# Mutating a nanobody against a CheW-like domain-containing protein

The target is a CheW-like domain-containing protein from unclassified Candidatus Omnitrophota.

Target sequence: MSTDTDQKAEDRASAQDLALKDIEGSVILIQGVFKPAVFNLLPKGNGNEVFVMEGRPSLESANTTCQELLGRKIRPTLIADNMAGFLFYKRLVKEVWLSYQMADEQGALCQIGGLILGVLGKRHHVPVKLYPSSEESKLMGKQRDIFYFQGVKVAPANIKGYVPLMEWLPREYITEIHA

Starting nanobody, numbered sequentially along the chain: EVQLVESGGGVVQPGGSLRLSCAASGFTFSDYSMHWVRQAPGKGPEWVSSIFSGGWATLYADSVKGRFTISRDNSKNTLYLQMNSLRPEDTALYYCARTPRFFIFGGRPKGYFDYSSQGTLVTVSS

Predicted structure:
């Protein structure tokens, strides 16, 4: 009676295929920490999947943004910072939301990781929308901040770290900016 | 001499539309961010909308989002405000303004208006 084990494997494969198909073109990919009122603009109902970038080194998107969404009865899907390209290549993303601290004629100051998402959005013809941040951050973090993940040191001793926390997103990567 | 001359105001019924224009002269229009501001009777000035000098980004107050559209034609030195689905609370004196250095900080437009027009009255009533 090998059918039970084979059926579970087939069920997992089928569910995985359906999940990708079901969320194609439906993902709103969010990075940063936002003024709470921004989430009133999220579309309601089925067919809209909210994915949130973890946001190293601070993890503010993983913690603060996900908690705000849960308080609004929106269950986000967490994604690591280096996995965004997969979502774009699979055509899952319909728009990108980035928080920004300030903006002028040349672009906007975003949390680190905003530029990669801006480039991906432009390359894949996905709108990149900017909304106000709820926080001001420093431009640079401490070297220690990059060497730890969930309390575990991730690199050998005696190497250097480099920890920009904010970066400038040139206007060419911005589809809409909201005040 | 810097001049901003607006037009297009008038009386309109609720749900109606108006298009405001602001003709600019005496400066390089394309170097400035432009704005619409309104002042209702008995109230202070209220920012309505802004557009960056190159037209690449537009901003709206929450009270007008989805109903108003700011635009500019740098070849004609003209700023526009298309107002749709007008409501009685949109009744105000509307004027345009320019800003030499415009930026957004904390989700709010920042800069000062170094020159403003006199205004055109928009009345929304039956």
């Amino acid at each position: 009676m090998s059918t039970d084990t084979d059926q579970k494997a087939e069920d997992r494969a089928s569910a995985q295929d359906l999940a990708l198909k079901d969320i194609e073109g439906s993902v709103i990919l969010i990075q940063g920490v936002f003024k709470p009122a921004v989430f009133n603009l999220l579309p309601k109902g089925n067919g809209n999947e909210v994915f949130v970038m973890e946001g190293r080194p601070s993890l503010e998107s993983a913690n603060t943004t996900c908690q705000e969404l849960l308080g609004r009865k929106i269950r986000p899907t967490l994604i690591a910072d280096n996995m965004a390209g997969f979502l774009f290549y699979k055509r899952l993303v319909k728009e990108v939301w980035l928080s920004y601290q300030m903006a002028d004629e040349q672009g906007a100051l975003c949390q680190i990781g905003g530029l990669i998402l801006g480039v991906l959005g432009k390359r894949h013809h996905v709108p990149v929308k900017l909304y106000p941040s709820s926080e001001e951050s420093k431009l640079m973090g401490k070297q220690r901040d990059i060497f730890y993940f969930q309390g575990v040191k991730v690199a050998p001793a005696n190497i250097k770290g480099y920890v920009p926390l904010m970066e400038w997103l040139p206007r060419e990567y911005i589809t809409e900016i909201h005040a | 001499e810097v001049q901003l001359v607006e037009s297009g105001g008038g009386v309109v019924q609720p749900g109606g539309s108006l298009r405001l224009s602001c003709a600019a002269s005496g400066f390089t229009f394309s170097d400035y961010s432009m704005h619409w501001v309104r002042q209702a009777p008995g109230k202070g000035p209220e920012w309505v909308s802004s557009i960056f000098s190159g037209g690449w980004a537009t901003l709206y107050a929450d009270s007008v989002k989805g109903r108003f559209t700011i635009s500019r034609d740098n070849s004609k030195n003209t700023l526009y405000l298309q107002m749709n689905s007008l409501r009685p609370e949109d009744t105000a004196l509307y004027y345009c303004a320019r800003t030499p250095r415009f930026f957004i900080f904390g989700g709010r437009p920042k800069g000062y208006f170094d020159y403003s027009s006199q205004g055109t009255l928009v009345t929304v009533s039956s």

Nothing here rests on measurement: every structure and every effect on binding is a prediction.

## Ala57 to Glu with Phe103 to Ile

Do Ala57 to Glu in the binder's CDR2 loop and Phe103 to Ile in its CDR3 loop together raise, lower or preserve binding?

Result: They lower predicted binding sharply. Originally, Ala57 grazes target Ile177 and Phe103 rests against target Asp104. The mutant cannot be placed reliably on the target. Either the added charge or the lost ring could be responsible, and the starting design remains the baseline.

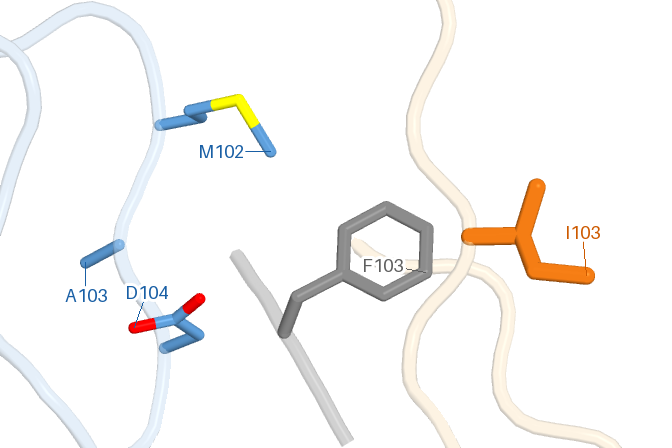
Phe103 to Ile is overlaid on the earlier pose, with the old side chain gray, the new one orange, and target Met102, Ala103 and Asp104 blue. These views use one predicted model apiece and draw its polar contacts as dashes; the text goes by what most predictions agree on, which may be fewer bonds.

## Phe105 to Leu

Which label fits Phe105 to Leu in the binder's CDR3: beneficial, detrimental or neutral?

Result: Neutral, by prediction. Phenylalanine lies against target Met102 and Glu136, while leucine keeps only Met102. A smaller hydrophobic side chain seems sufficient here, but it offers no advantage, so Phe105 stays.

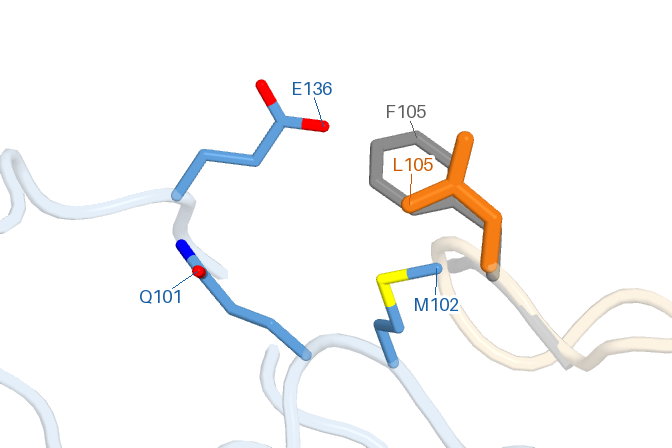
Phe105 to Leu is shown with target Gln101, Met102 and Glu136.

## Gly107 to Arg

Would the binder bind better or worse after Gly107 to Arg in CDR3?

Result: Far worse, the prediction says. The glycine sits at the edge of contact with target Lys35, Pro132 and Ala179, and with arginine no trustworthy complex emerges. A long, positive side chain may crowd this spot or repel the lysine. The baseline is unchanged.

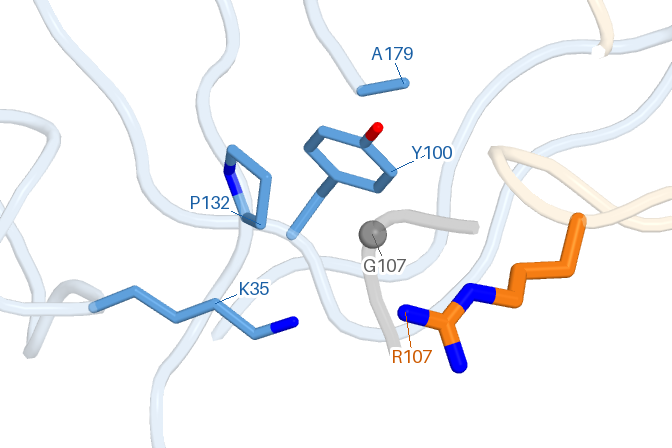
Gly107 to Arg is overlaid on the earlier pose beside target Lys35, Tyr100, Pro132 and Ala179.

## Gly106 to Pro

Would you expect Gly106 to Pro, next door in CDR3, to destabilise the complex?

Result: Yes, it is predicted to be greatly destabilised. The backbone of binder Gly106 hydrogen-bonds to target Lys35 and to the backbone of target Gln101, a strand residue. The proline mutant has no dependable placement. Proline lacks an amide hydrogen and restricts backbone angles, either of which could upset those bonds. The mutation is dropped.

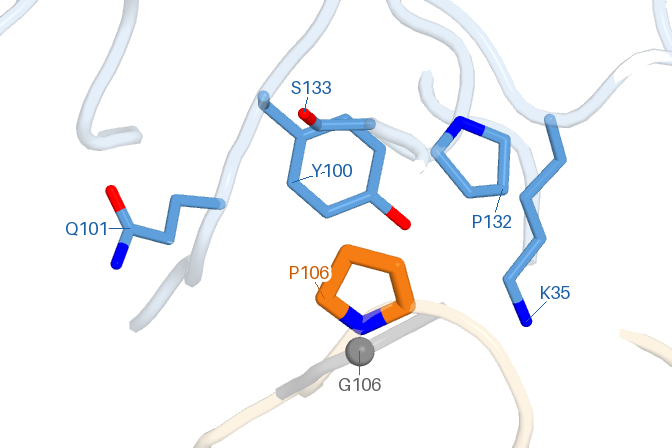
Gly106 to Pro is shown with target Lys35, Tyr100, Gln101, Pro132 and Ser133.

## Gly106 to Leu

What happens to binding when the binder carries Gly106 to Leu?

Result: Predicted binding improves. Leucine keeps the backbone hydrogen bonds to target Lys35 and Gln101, and its side chain settles against target Gln101, Ser133 and Glu135. Even polar residues offer carbon surfaces for packing, and covering them probably supplies the gain. Evidently there is room here, so proline's trouble was more likely its backbone. This design becomes the baseline.

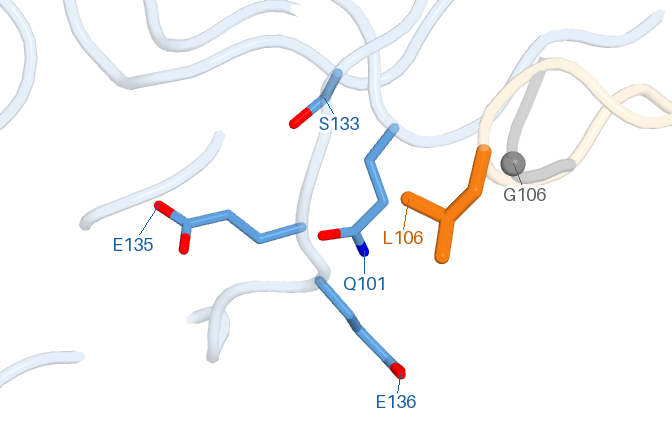
Gly106 to Leu is shown with target Gln101, Ser133, Glu135 and Glu136.

## Ile104 to Val

Does Ile104 to Val in the binder's CDR3 raise, lower or preserve binding?

Result: It preserves modelled binding. Isoleucine contacts target Tyr100 and Ala103 and pairs its backbone with that of Ala103. Valine, a carbon shorter, keeps the hydrogen bond and the Tyr100 contact but gives up packing against Ala103, while binder Leu59 picks up target Ile177. The retained interactions may be the important ones. The baseline keeps isoleucine.

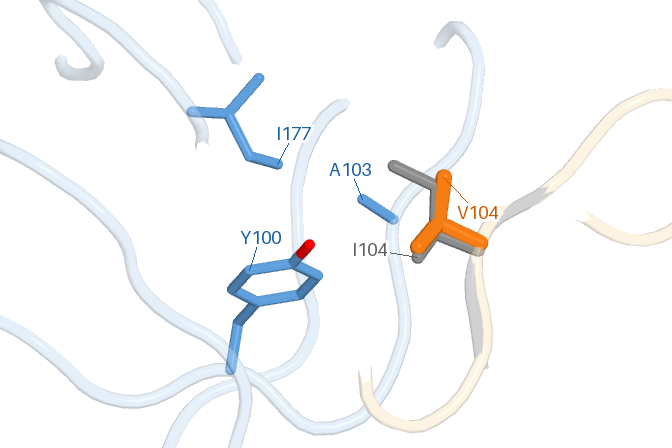
Ile104 to Val is shown with target Tyr100, Ala103 and Ile177.

## Gly107 to Met

Is Gly107 to Met in the binder beneficial, detrimental or neutral?

Result: Strongly detrimental, as computed. In the baseline, glycine lightly brushes target Lys35, Tyr100, Pro132 and Ala179. With methionine, the binder finds no convincing position. Methionine is flexible and uncharged, so repulsion alone cannot explain both this and arginine. Limited room, or a need for glycine's backbone freedom, fits better. Glycine stays.

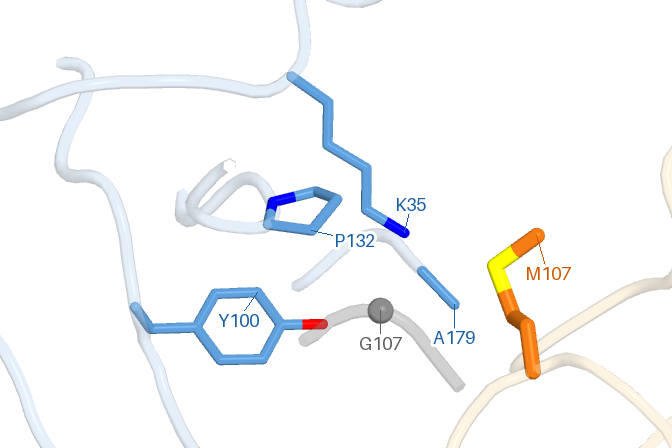
Gly107 to Met is overlaid on the earlier pose beside target Lys35, Tyr100, Pro132 and Ala179.

## Gly107 to Phe

Would you expect Gly107 to Phe in the binder to destabilise the complex?

Result: Yes, a large loss of stability is predicted. Glycine's faint contacts again give way to an uncertain binding arrangement. An aromatic ring could in principle stack against target Tyr100 or Pro132, but it appears no easier to accommodate than the flexible side chains. The baseline stands.

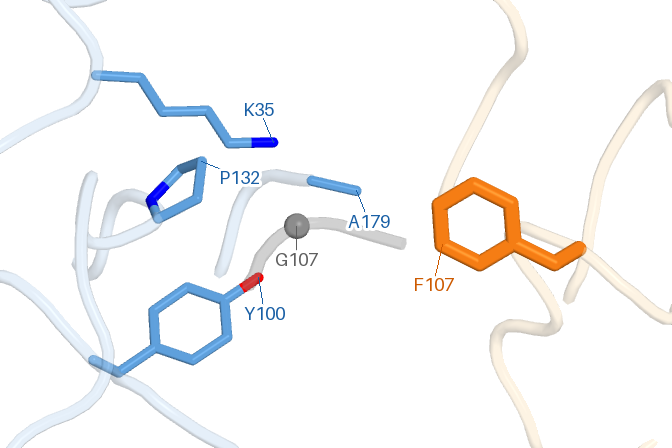
Gly107 to Phe is overlaid on the earlier pose beside target Lys35, Tyr100, Pro132 and Ala179.

## Ser53 to Asn with Phe103 to Ala

Would the binder bind better or worse after Ser53 to Asn in CDR2 and Phe103 to Ala in CDR3?

Result: Worse, according to the prediction. Asn53 keeps the backbone hydrogen bond to target Glu105 but replaces serine's side-chain bond with packing. Binder Ser33 also loses its bond to Glu105, while binder Trp56 gains one. Where Phe103 leaned on target Met102 and Asp104, alanine only skims target Ala103 and Asp104. The cost could come from either mutation, and neither is kept from this design.

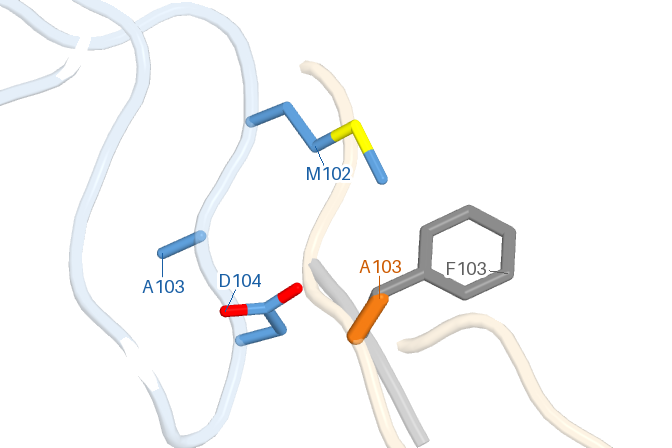
Phe103 to Ala is shown with target Met102, Ala103 and Asp104.

## Phe52 to Lys

What happens to binding when the binder carries Phe52 to Lys in CDR2?

Result: Binding is expected to deteriorate severely. Phe52 lies against target Asp104 and Glu105, and the lysine mutant cannot be positioned with any certainty. Acidic neighbours might seem to invite a positive charge, but the ring probably supplies a broad packing surface that a thin, flexible lysine cannot replace. Phe52 remains.

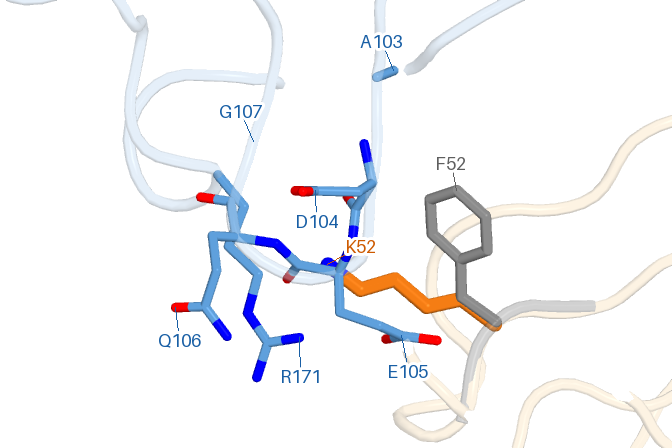
Phe52 to Lys is overlaid on the earlier pose beside target Ala103, Asp104, Glu105, Gln106, Gly107 and Arg171.

## Ser53 to Asn with Gly54 to Ser

Do Ser53 to Asn and Gly54 to Ser, neighbours in the binder's CDR2, raise, lower or preserve binding?

Result: They raise predicted binding. Gly54 hardly reached target Glu105, whereas Ser54 hydrogen-bonds to it through both backbone and side chain, and also bonds to Arg171 on a target helix. Asn53 again trades a side-chain bond for packing against Glu105. Binder Trp56 gains a bond to the backbone of target Asp104, and binder Ser33 loses its bond to Glu105.

A hydroxyl can both donate and accept hydrogen bonds, which plausibly suits a spot between glutamate and arginine. Still, neither mutation is tested alone, so the credit belongs to the pair. Both join Leu106 in the baseline.

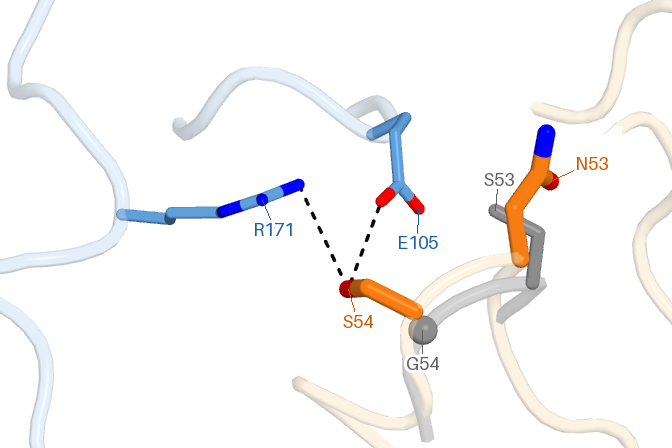
Gly54 to Ser and Ser53 to Asn are shown with target Glu105 and Arg171.

## Phe105 to Tyr

Would you call Phe105 to Tyr in the binder beneficial, detrimental or neutral?

Result: Neutral, as modelled. In this baseline phenylalanine rests against target Glu136. Tyrosine hydrogen-bonds to that glutamate and contacts target Met102. The new bond may only repay the cost of taking its polar groups out of water. Phenylalanine is retained.

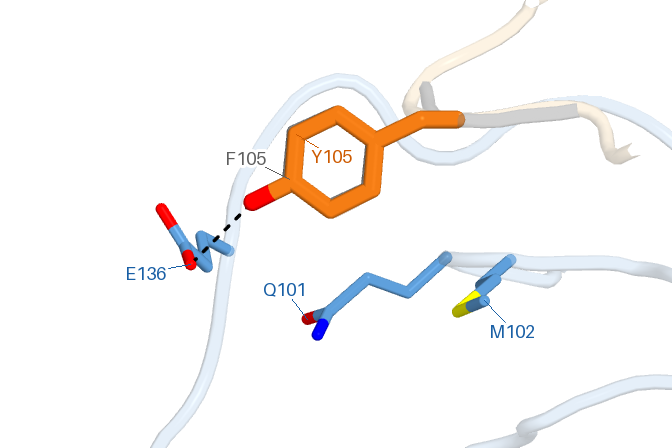
Phe105 to Tyr is shown with target Gln101, Met102 and Glu136.

## Phe103 to Ile

Would the binder bind better or worse after Phe103 to Ile alone?

Result: Neither; predicted binding is similar. The ring's packing against target Met102 and Asp104 gives way to glancing contact with target Ala103 and Asp104, so the ring seems dispensable. That casts suspicion on Ala57 to Glu in the first design, although the baseline has changed since then. Phe103 stays.

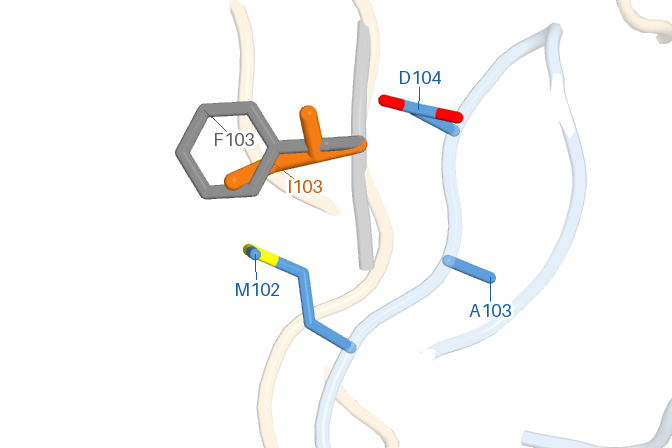
Phe103 to Ile is shown with target Met102, Ala103 and Asp104.

## Pro109 to Leu

Would you expect Pro109 to Leu in the binder's CDR3 to destabilise the complex?

Result: No, the complex is predicted to be stabilised. Proline has no persistent contact with the target, and leucine only just reaches target Ala179. That alanine now sits against binder Ile104 instead of binder Leu59. These small shifts do not clearly explain the gain; perhaps removing proline lets the loop settle differently. Leu109 enters the baseline.

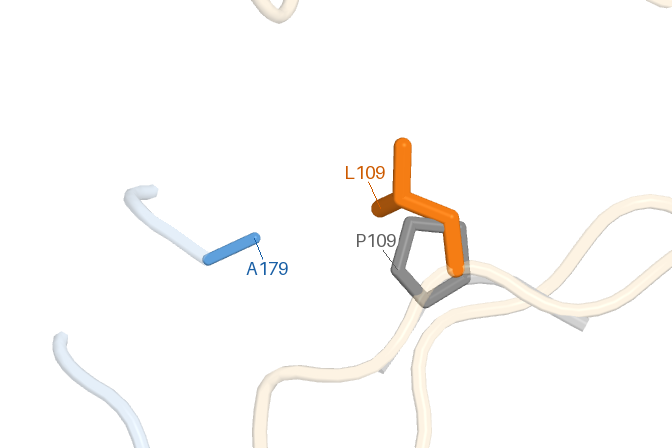
Pro109 to Leu is shown with target Ala179.

## Ile104 to Val in the Leu109 background

What happens to binding when this updated binder carries Ile104 to Val?

Result: Binding is expected to stay level. Valine holds on to target Tyr100 and the backbone bond with target Ala103, but loses packing against Ala103 and Ala179. Binder Leu59 gains target Ile177 and His178, while binder Trp56 lets go of Ile177. Once again, the interface seems to absorb the shorter side chain. Isoleucine is kept.

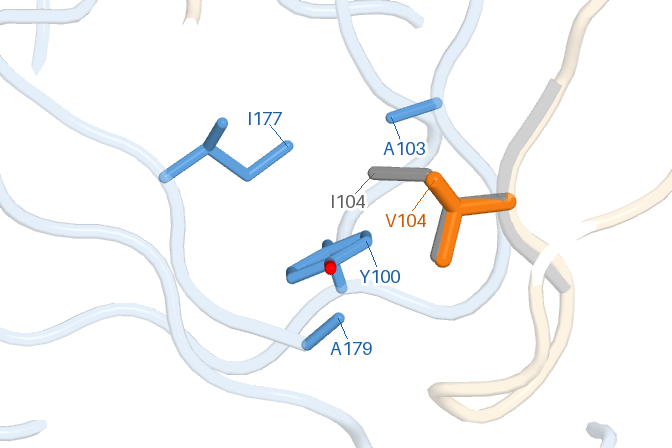
Ile104 to Val is shown with target Tyr100, Ala103, Ile177 and Ala179.

## Phe102 to Ile with Phe103 to Met

Do Phe102 to Ile and Phe103 to Met in the binder's CDR3 raise, lower or preserve binding?

Result: They lower computed binding. Position 102 stays marginal, with phenylalanine grazing target Asp104 and isoleucine grazing target Ala103 as well. Met103 exchanges the ring's packing against target Met102 and Asp104 for faint contact with target Met102 and Ala103, and binder Ile104 loses target Ala179. Removing both rings may reshape the loop, but their separate effects are unresolved. The baseline holds.

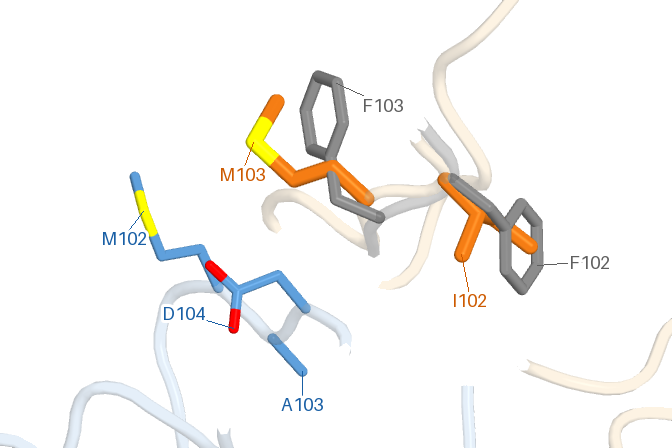
Phe103 to Met and Phe102 to Ile are shown with target Met102, Ala103 and Asp104.

## Gly107 to Ser

Which label fits Gly107 to Ser in the binder: beneficial, detrimental or neutral?

Result: Detrimental, by a wide predicted margin. Glycine brushes target Lys35, Pro132 and Ala179, whereas serine makes no lasting contact. Binder Ile104 also loses target Ala179, and binder Leu106 loses target Glu135. Since little serine fares badly along with arginine, methionine and phenylalanine, the loop probably needs a conformation or a close approach that only glycine allows. The mutation is dropped.

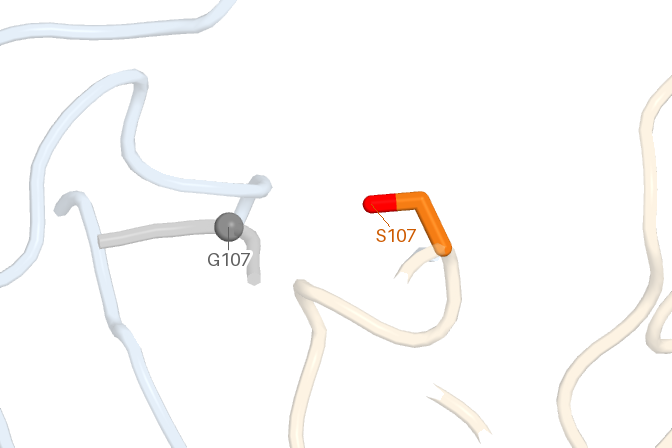
Gly107 to Ser is shown with the old binder overlaid on the new pose and no target residue near enough to draw.

## What this target wants from a binder

The best design carries Ser53 to Asn, Gly54 to Ser, Gly106 to Leu and Pro109 to Leu. It is predicted to bind far better than the starting nanobody, and its interface is modelled with confidence.

Final sequence: EVQLVESGGGVVQPGGSLRLSCAASGFTFSDYSMHWVRQAPGKGPEWVSSIFNSGWATLYADSVKGRFTISRDNSKNTLYLQMNSLRPEDTALYYCARTPRFFIFLGRLKGYFDYSSQGTLVTVSS

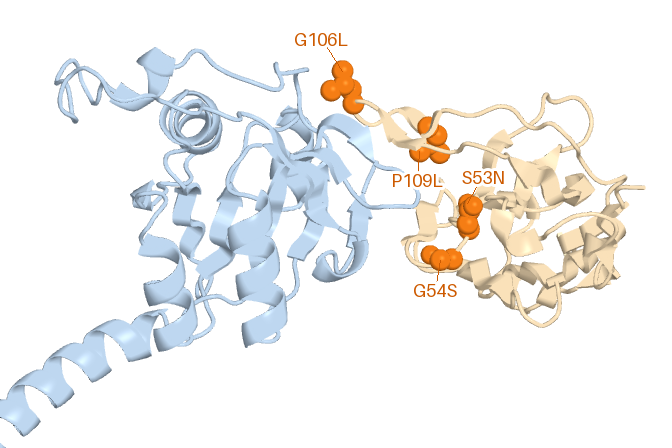
The final complex is shown with the target pale blue, the binder pale orange and the mutated side chains as orange spheres.

In CDR2, the predictions favor aromatic packing and uncharged hydrogen-bonding groups around target Glu105. Binder Phe52 covers target Asp104 and Glu105, and the Asn53 and Ser54 pair bonds to Glu105, with the serine also reaching target Arg171. Binder Trp56, never varied, bonds to the backbone of that acidic loop and contacts target Glu105, Gly107, Arg171, Ile174 and Ile177.

In CDR3, they favor backbone pairing with the target strand, from binder position 104 to Ala103 and from 106 to Gln101, surrounded by hydrophobic side chains. Isoleucine or valine serves at 104, and phenylalanine, leucine or tyrosine at 105. Leucine is preferred at 106 and, for less clear reasons, at 109. Position 103 accepts phenylalanine or isoleucine.

The predictions argue against replacing binder Gly107, putting proline at 106 or putting lysine at 52. They also disfavor the binder combinations Glu57 with Ile103, Asn53 with Ala103, and Ile102 with Met103.